Scientist: The target is a TfoX C-terminal domain-containing protein from Bacillota, possibly just one domain of it, and the binder is a nanobody.

Target sequence: MVELSELPNIGKVLEQELINTGTRTPTELRNVGSKAAFLRIWENDHTACLSKLCALEGAIKGIRWHDLDETKKMELKSFYQTL

Starting nanobody: QVQLQESGGGLVQAGGSLRLSCAASERLSDFISVGWFRQGPGKEREFAAAILWYRDQTYYADSVKGRFTISRDNDKNTVYLQMNSLKPDDTAVYYCAASTLYSRRLTYRPDYYQYWGQGTQVTVSS

Computed backbone of the complex, before any changes:
């Protein structure tokens, strides 16, 4: 079973934040998506920033967050700005 | 670019069941909520049901509680509305709607939803 911290962009701290807020596995992360997983964390910790949201999307896609395409980066930024 | 397509509507006898489907052109996980609305003859569009991805919670209008169930199938990229014990008053065009916006308010408001399907007709005969 692949752990969350074995995905790109996810270290042990972010892994624990995900688990503590109800996203426990890579399959669960893919099913709920980066926005929903981020919101679960952000509702408990408003210091969670845009880079964390991008990290989660990159992890889902299996790439470093810097490698997200511009359309996806803008989509995530727009979502974040509505919080 | 985002497209929602409803299916599964039709004519059914009172007391019967239908399952509506809403297929999305984007991954369901790109949205944070999906809802179903309906508009009966001569009536305003009204909320029926919604599901919030990030809280894994469902909401229903009082008029459909216990009879309708909203669910999702991530493998099929589809949201369903199972409608049981149908009544003539359930006759309406049913719309699937989706949002990527965070809202602390309930998801029953139409203006919360950014994307809408074309609708599918459900007709319940007595």
């Amino acid at each position: 079973m692949v752990e969350l911290s074995e995905l790109p962009n996810i270290g042990k701290v972010l892994e624990q934040e995900l688990i503590n807020t109800g996203t426990r596995t890579p399959t669960e992360l893919r099913n709920v998506g980066s926005k929903a997983a981020f919101l679960r964390i952000w509702e408990n910790d408003h210091t969670a920033c845009l880079s964390k949201l991008c990290a989660l999307e990159g992890a889902i896609k299996g790439i470093r967050w810097h490698d997200l395409d511009e359309t996806k980066k803008m989509e995530l930024k727009s979502f974040y700005q509505t919080l | 670019q985002v497209q929602l397509q409803e299916s599964g509507g039709g004519l059914v006898q009172a007391g019967g069941s239908l399952r509506l489907s809403c297929a999305a052109s984007e991954r369901l996980s790109d949205f944070i909520s999906v809802g179903w609305f309906r508009q009966g003859p001569g009536k305003e569009r009204e909320f029926a049901a919604a599901i919030l991805w990030y809280r894994d919670q469902t909401y229903y209008a009082d008029s459909v509680k216990g009879r309708f169930t909203i669910s999702r199938d991530n493998d099929k990229n589809t949201v369903y509305l199972q409608m049981n014990s149908l009544k003539p008053d359930d006759t309406a065009v049913y719309y699937c709607a989706a949002s990527t916006l965070y809202s602390r308010r309930l998801t029953y408001r139409p203006d919360y939803y950014q994307y809408w399907g074309q609708g599918t007709q459900v007709t319940v005969s007595s």

Where is the site?

Colleague: On a mostly helical surface, spanning target Arg30 to His46 and taking in Glu75, Phe79 and Leu83. Numbering runs sequentially along each chain, with no antibody scheme. Every structure and every change in binding here is computed rather than measured.

Scientist: The starting nanobody is our baseline. Good or bad for binding: R27K+S29D+Y54D+Y102D?

Colleague: Very bad, by prediction, and no reliable pose emerges. In the baseline, binder Tyr54 and Tyr102 both lie against target Leu39 and Glu43, and binder Arg27 forms a salt bridge with target Glu57. Aspartates in place of those rings would remove packing surface and face a negative charge, a plausible cause, though four swaps share the result.

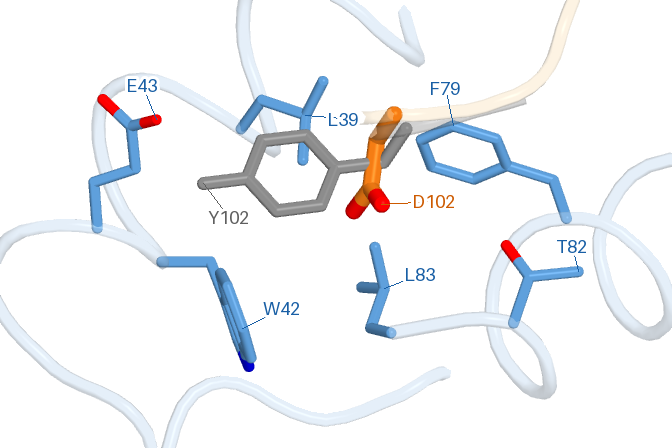
Y102D laid onto the baseline pose near target Leu39, Trp42 and Glu43, with the old side chain gray, the new one orange and target residues blue. The close-ups each come from a single predicted structure, whose polar contacts are dashed; a bond that most other predictions lack is treated as absent in the text.

Scientist: Is binding increased, decreased or unchanged by S29N+T107Y?

Colleague: Decreased, as modelled, with the pose uncertain. Binder Ser29 in CDR1 only grazes target Arg30 through Gly33, and Thr107 in CDR3 has no lasting contact, so the old contacts don't explain the loss.

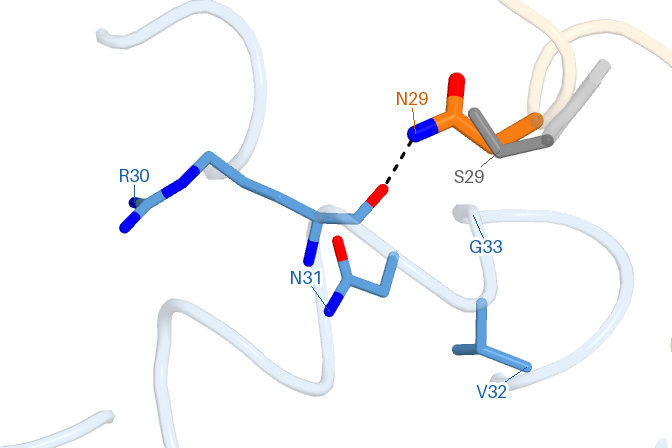
S29N beside target Arg30, Asn31, Val32 and Gly33.

Scientist: Does R27Y+W53Y strengthen the binder's hold?

Colleague: No, predicted binding weakens, and the placement is unclear. Tyrosine cannot keep binder Arg27's salt bridge to target Glu57, and it is smaller than Trp53, which rests on target Val32 from CDR2. Either could matter.

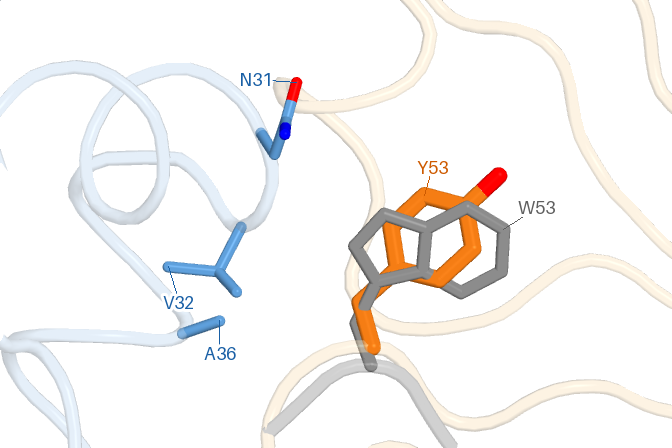
W53Y near target Asn31, Val32 and Ala36.

Scientist: Is S29D+D30S good or bad?

Colleague: Very bad in the prediction, with no dependable pose. Binder Asp30 has a backbone hydrogen bond to target Lys35 and a salt bridge to Lys72, though it also sits near the target's acidic Glu57 and Glu75. Shifting the charge to position 29 may give up that bridge for nothing.

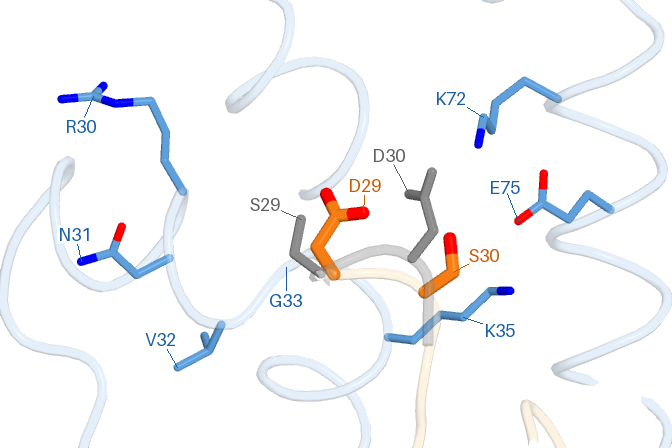
S29D+D30S among target Arg30 to Gly33, Lys35, Lys72 and Glu75.

Scientist: How would you classify the effect of D30Y+I32F?

Colleague: A large predicted decrease, without a settled pose. Binder Ile32 nestles against target Lys35, Leu39 and Phe79, where a rigid phenyl ring may fit poorly. Binder position 30 loses its charge too, so this step can't separate the two.

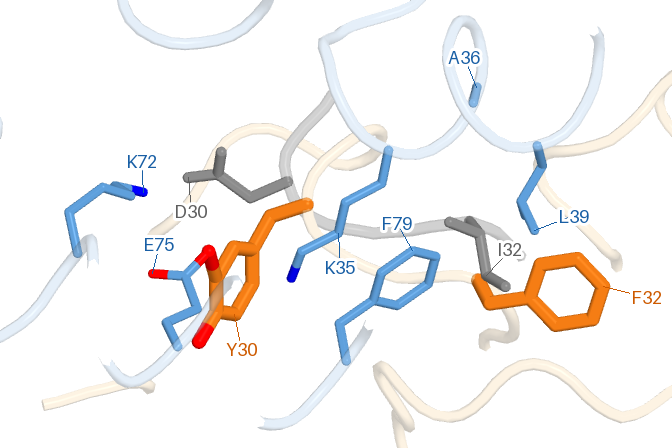
D30Y+I32F near target Lys35, Leu39, Glu75 and Phe79.

Scientist: Does L101K+L106G tighten the grip?

Colleague: Yes, it is predicted to, and this becomes the baseline. Binder Leu101 only brushes target Thr82, and neither Lys101 nor either residue at 106 holds a steady contact. Shedding two greasy side chains might suit CDR3 itself, but the contacts offer no explanation.

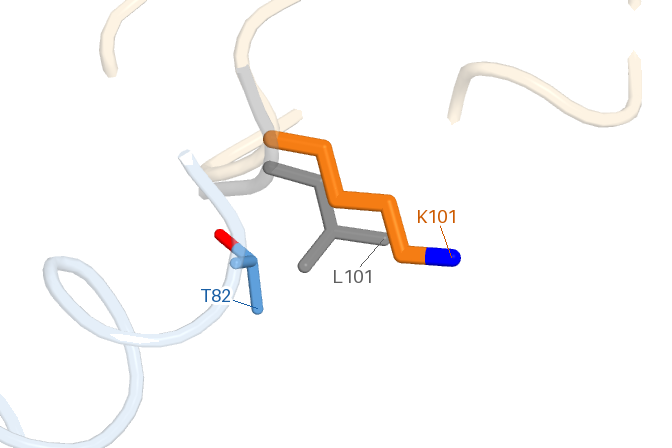
L101K near target Thr82.

Scientist: Good or bad, on that baseline: W53L+Y108P?

Colleague: Bad, as computed. Binder Trp53 here leans on target Val32 and makes a backbone hydrogen bond to Arg40; Leu53 keeps neither. Binder Tyr54 and Asn74 gain hydrogen bonds to target Glu43 and Asn31, but binder Asp30 and Ile32 let go of target Lys35, and Ile32 also leaves Leu39. Position 108 stays off the target, so I suspect the smaller residue at 53 unsettles the neighboring CDR1.

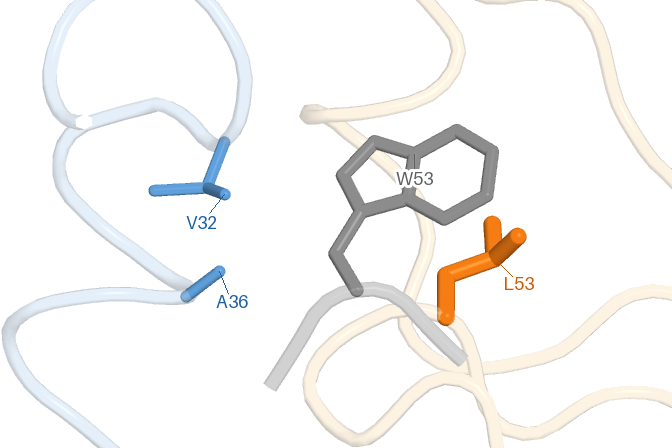
W53L near target Val32 and Ala36.

Scientist: With D30P+Y102L, does binding rise, fall or stay put?

Colleague: It falls sharply in the model, and the pose is unresolved. Binder Tyr102 spreads across target Leu39, Trp42, Glu43 and Leu83, and hydrogen-bonds to Glu43. Leucine offers less surface and no hydroxyl. Proline may also distort the binder backbone where it meets target Lys35.

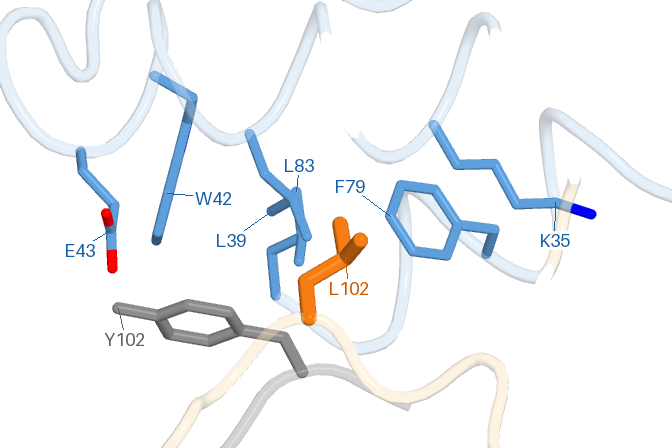
Y102L laid onto the baseline pose near target Leu39, Trp42, Glu43 and Leu83.

Scientist: Does S29N+D30Y+Y108P+Q114D strengthen binding?

Colleague: Yes, predicted binding improves, and all four swaps enter the baseline. Binder Asn29 hydrogen-bonds to the backbone of target Arg30 and sits against Gly33. Binder Tyr30 keeps the backbone bond to target Lys35 and packs against Glu75, replacing a meeting of like charges. Binder Pro108 and Asp114 make no steady contact. CDR1 is the likely source, though no swap is isolated. S29N, D30Y and Y108P each appear in an earlier losing step, so their partners or background evidently matter.

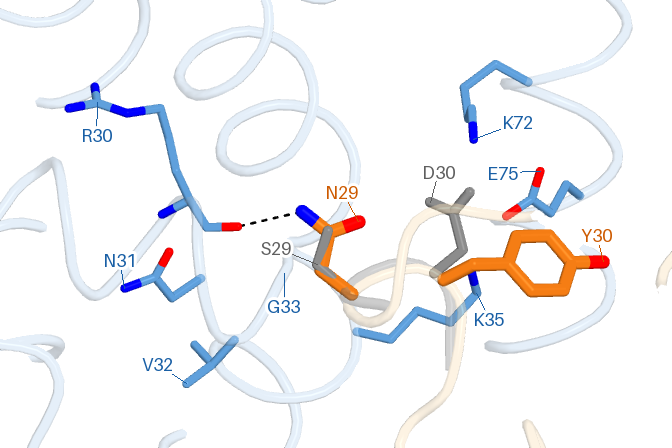
S29N+D30Y beside target Arg30, Gly33, Lys35 and Glu75.

Scientist: Is Y30N+Y54V+Y102R+R104M good or bad for binding?

Colleague: The prediction is very bad, with no trustworthy pose. Three binder rings go at once: Tyr30 on target Glu75, Tyr54 on Ala36, Leu39 and Glu43, and Tyr102 beside Trp42. Their lost packing probably matters more than binder Arg104, which just skims target Leu83.

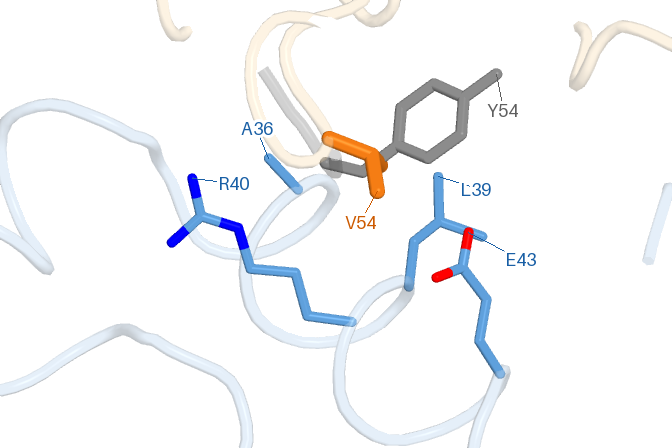
Y54V near target Ala36, Leu39, Arg40 and Glu43.

Scientist: Classify Y30E+W53L: increased, decreased or unchanged?

Colleague: Greatly decreased, by prediction. Binder Glu30 brings negative charge back beside target Glu75 and loses the bond to Lys35. Leu53 drops the tryptophan's contacts, now with target Ala36 and Arg40. Binder Ile32 and Asn74 also slip off target Lys35 and Asn31. Binder Tyr54 gains hydrogen bonds to target Arg40 and Glu43, apparently too little to offset repulsion and lost packing.

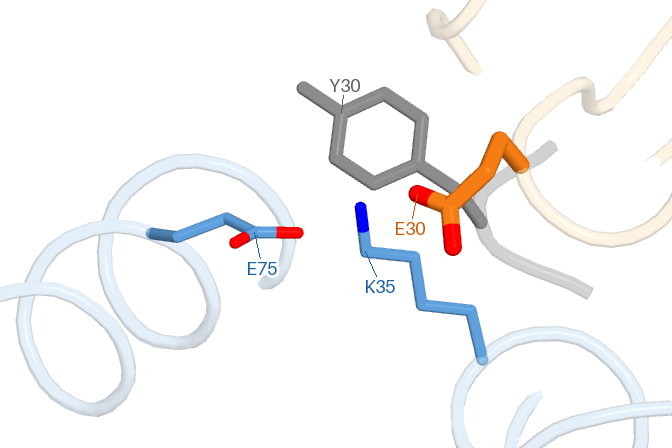
Y30E near target Lys35 and Glu75.

Scientist: Does F31L+R55A give a firmer hold?

Colleague: No, a much weaker one is expected, and the pose is in doubt. Alanine cannot make binder Arg55's salt bridge to target Glu43. Binder Phe31 hardly reaches target Val32, though it could help shape CDR1, so the bridge is only the more visible suspect.

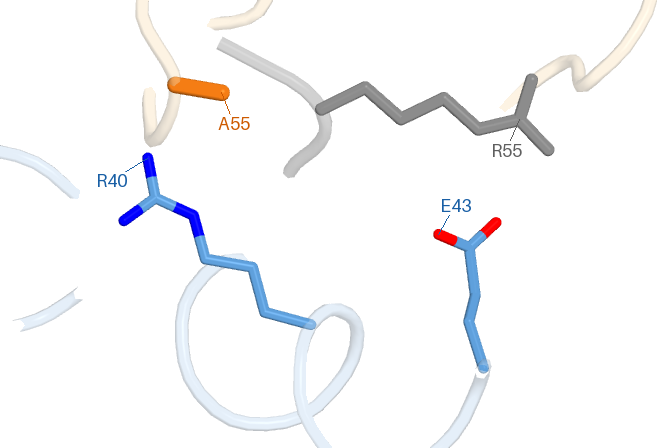
R55A laid onto the baseline pose near target Arg40 and Glu43.

Scientist: Good or bad: S99T+R105G?

Colleague: Good, as modelled, and both carry into the baseline. Neither CDR3 position has a steady target contact before or after, but neighboring binder Thr100 now packs against target Lys35. A branched threonine or a flexible glycine may let the loop settle differently.

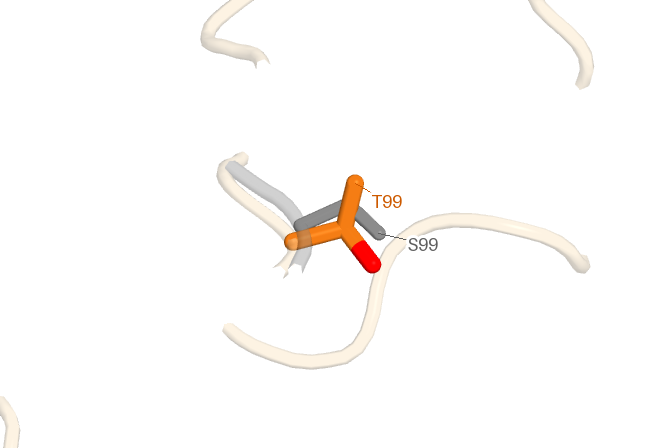
S99T, with no target residue close enough to be drawn.

Scientist: Which way does N29G+Y30I+I32W+Y102N move binding?

Colleague: Far downward in the prediction, leaving no credible pose. Glycine removes the side chain with which binder Asn29 reaches target Arg30, and positions 30 and 102 lose their rings. Tryptophan may also crowd binder Ile32's place by target Leu39 and Phe79. Any of these could contribute.

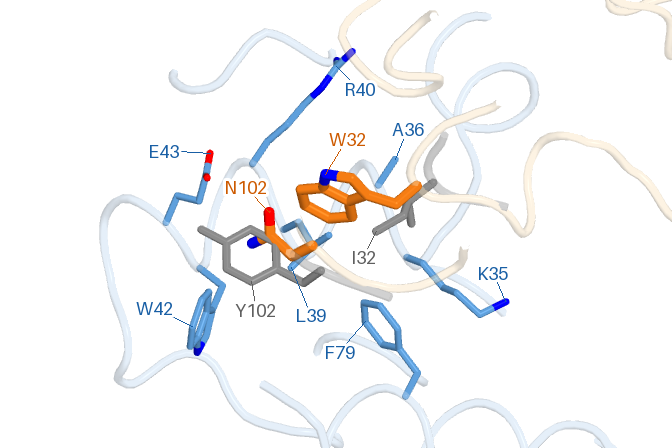
Y102N+I32W laid onto the baseline pose near target Lys35, Leu39, Trp42, Glu43 and Phe79.

Scientist: Does Y54R+R55H strengthen the interaction?

Colleague: No, computed binding is far weaker, with no clear placement. Arginine at binder position 54 might seem to suit target Glu43, but it replaces a ring covering Ala36 and Leu39 and comes near the target's own Arg40. Histidine, short and mostly neutral, is unlikely to keep binder Arg55's salt bridge.

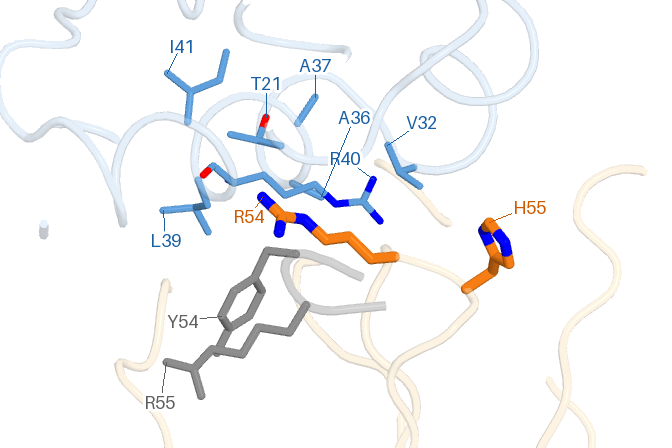
Y54R+R55H laid onto the baseline pose near target Ala36, Leu39 and Arg40.

Scientist: Is I32T+Y102F good or bad?

Colleague: Predicted to be very bad, and the pose is again unreliable. Phenylalanine keeps binder Tyr102's ring but lacks the hydroxyl for bonding to target Glu43. Threonine keeps binder Ile32's branching but puts a smaller, polar group by target Leu39 and Phe79. At least one of these modest differences seems to matter greatly.

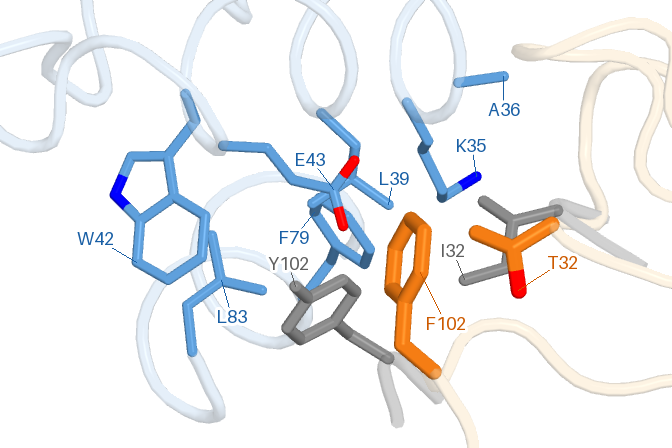
Y102F+I32T laid onto the baseline pose near target Leu39, Trp42, Glu43 and Phe79.

Scientist: And W53Y+Y102K: increased, decreased or unchanged?

Colleague: Strongly decreased, as predicted, with no firm pose. Lysine could pair with target Glu43, but would cover Leu39, Trp42 and Leu83 poorly compared with binder Tyr102. The smaller ring at binder position 53 may also loosen the contact with target Ala36.

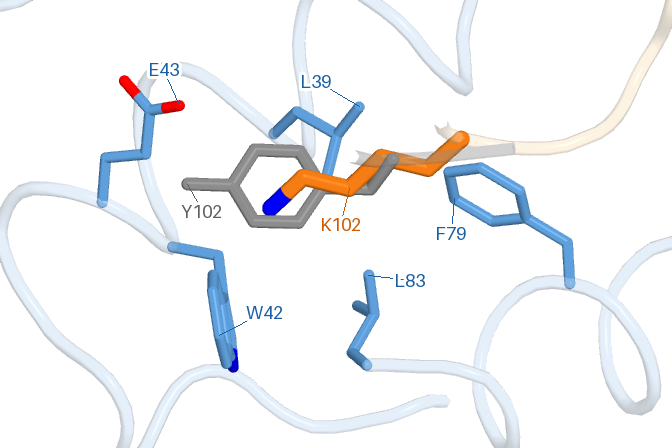
Y102K near target Leu39, Trp42, Glu43 and Leu83.

Scientist: Which design comes out best overall?

Colleague: The one carrying S29N+D30Y+S99T+L101K+R105G+L106G+Y108P+Q114D. Its predicted binding is far better than the start's, and its modelled interface is confident.

Its sequence: QVQLQESGGGLVQAGGSLRLSCAASERLNYFISVGWFRQGPGKEREFAAAILWYRDQTYYADSVKGRFTISRDNDKNTVYLQMNSLKPDDTAVYYCAATTKYSRGGTPRPDYYDYWGQGTQVTVSS

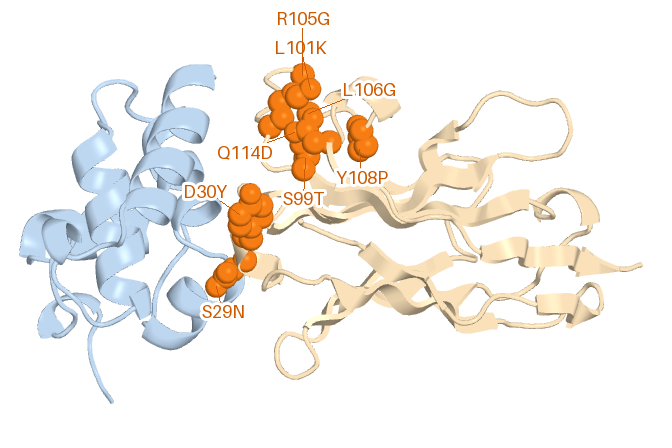
The whole final complex, with the target pale blue, the binder pale orange and side chains that differ from the start as orange spheres.

Scientist: So what does this target want from a binder?

Colleague: The predictions favor covering the patch around target Leu39 with binder Ile32, Tyr54 and Tyr102, a branched aliphatic side chain and two aromatic rings. Target Glu43 takes a hydrogen bond from binder Tyr102 and a salt bridge from Arg55, while bulky Trp53 rests on target Ala36.

At the edge, they favor a polar binder Asn29 for the backbone of target Arg30, and a neutral ring, Tyr30, against target Glu75. Binder Thr100 supports target Lys35, and framework Arg72 and Asn74 meet target Asn31.

They disfavor acid at binder position 30, shrinking Trp53, resizing Ile32, or replacing Tyr54, Arg55 or Tyr102, though those swaps always come in combination. The room for predicted improvement lies at the CDR1 edge and in CDR3 positions with little or no target contact.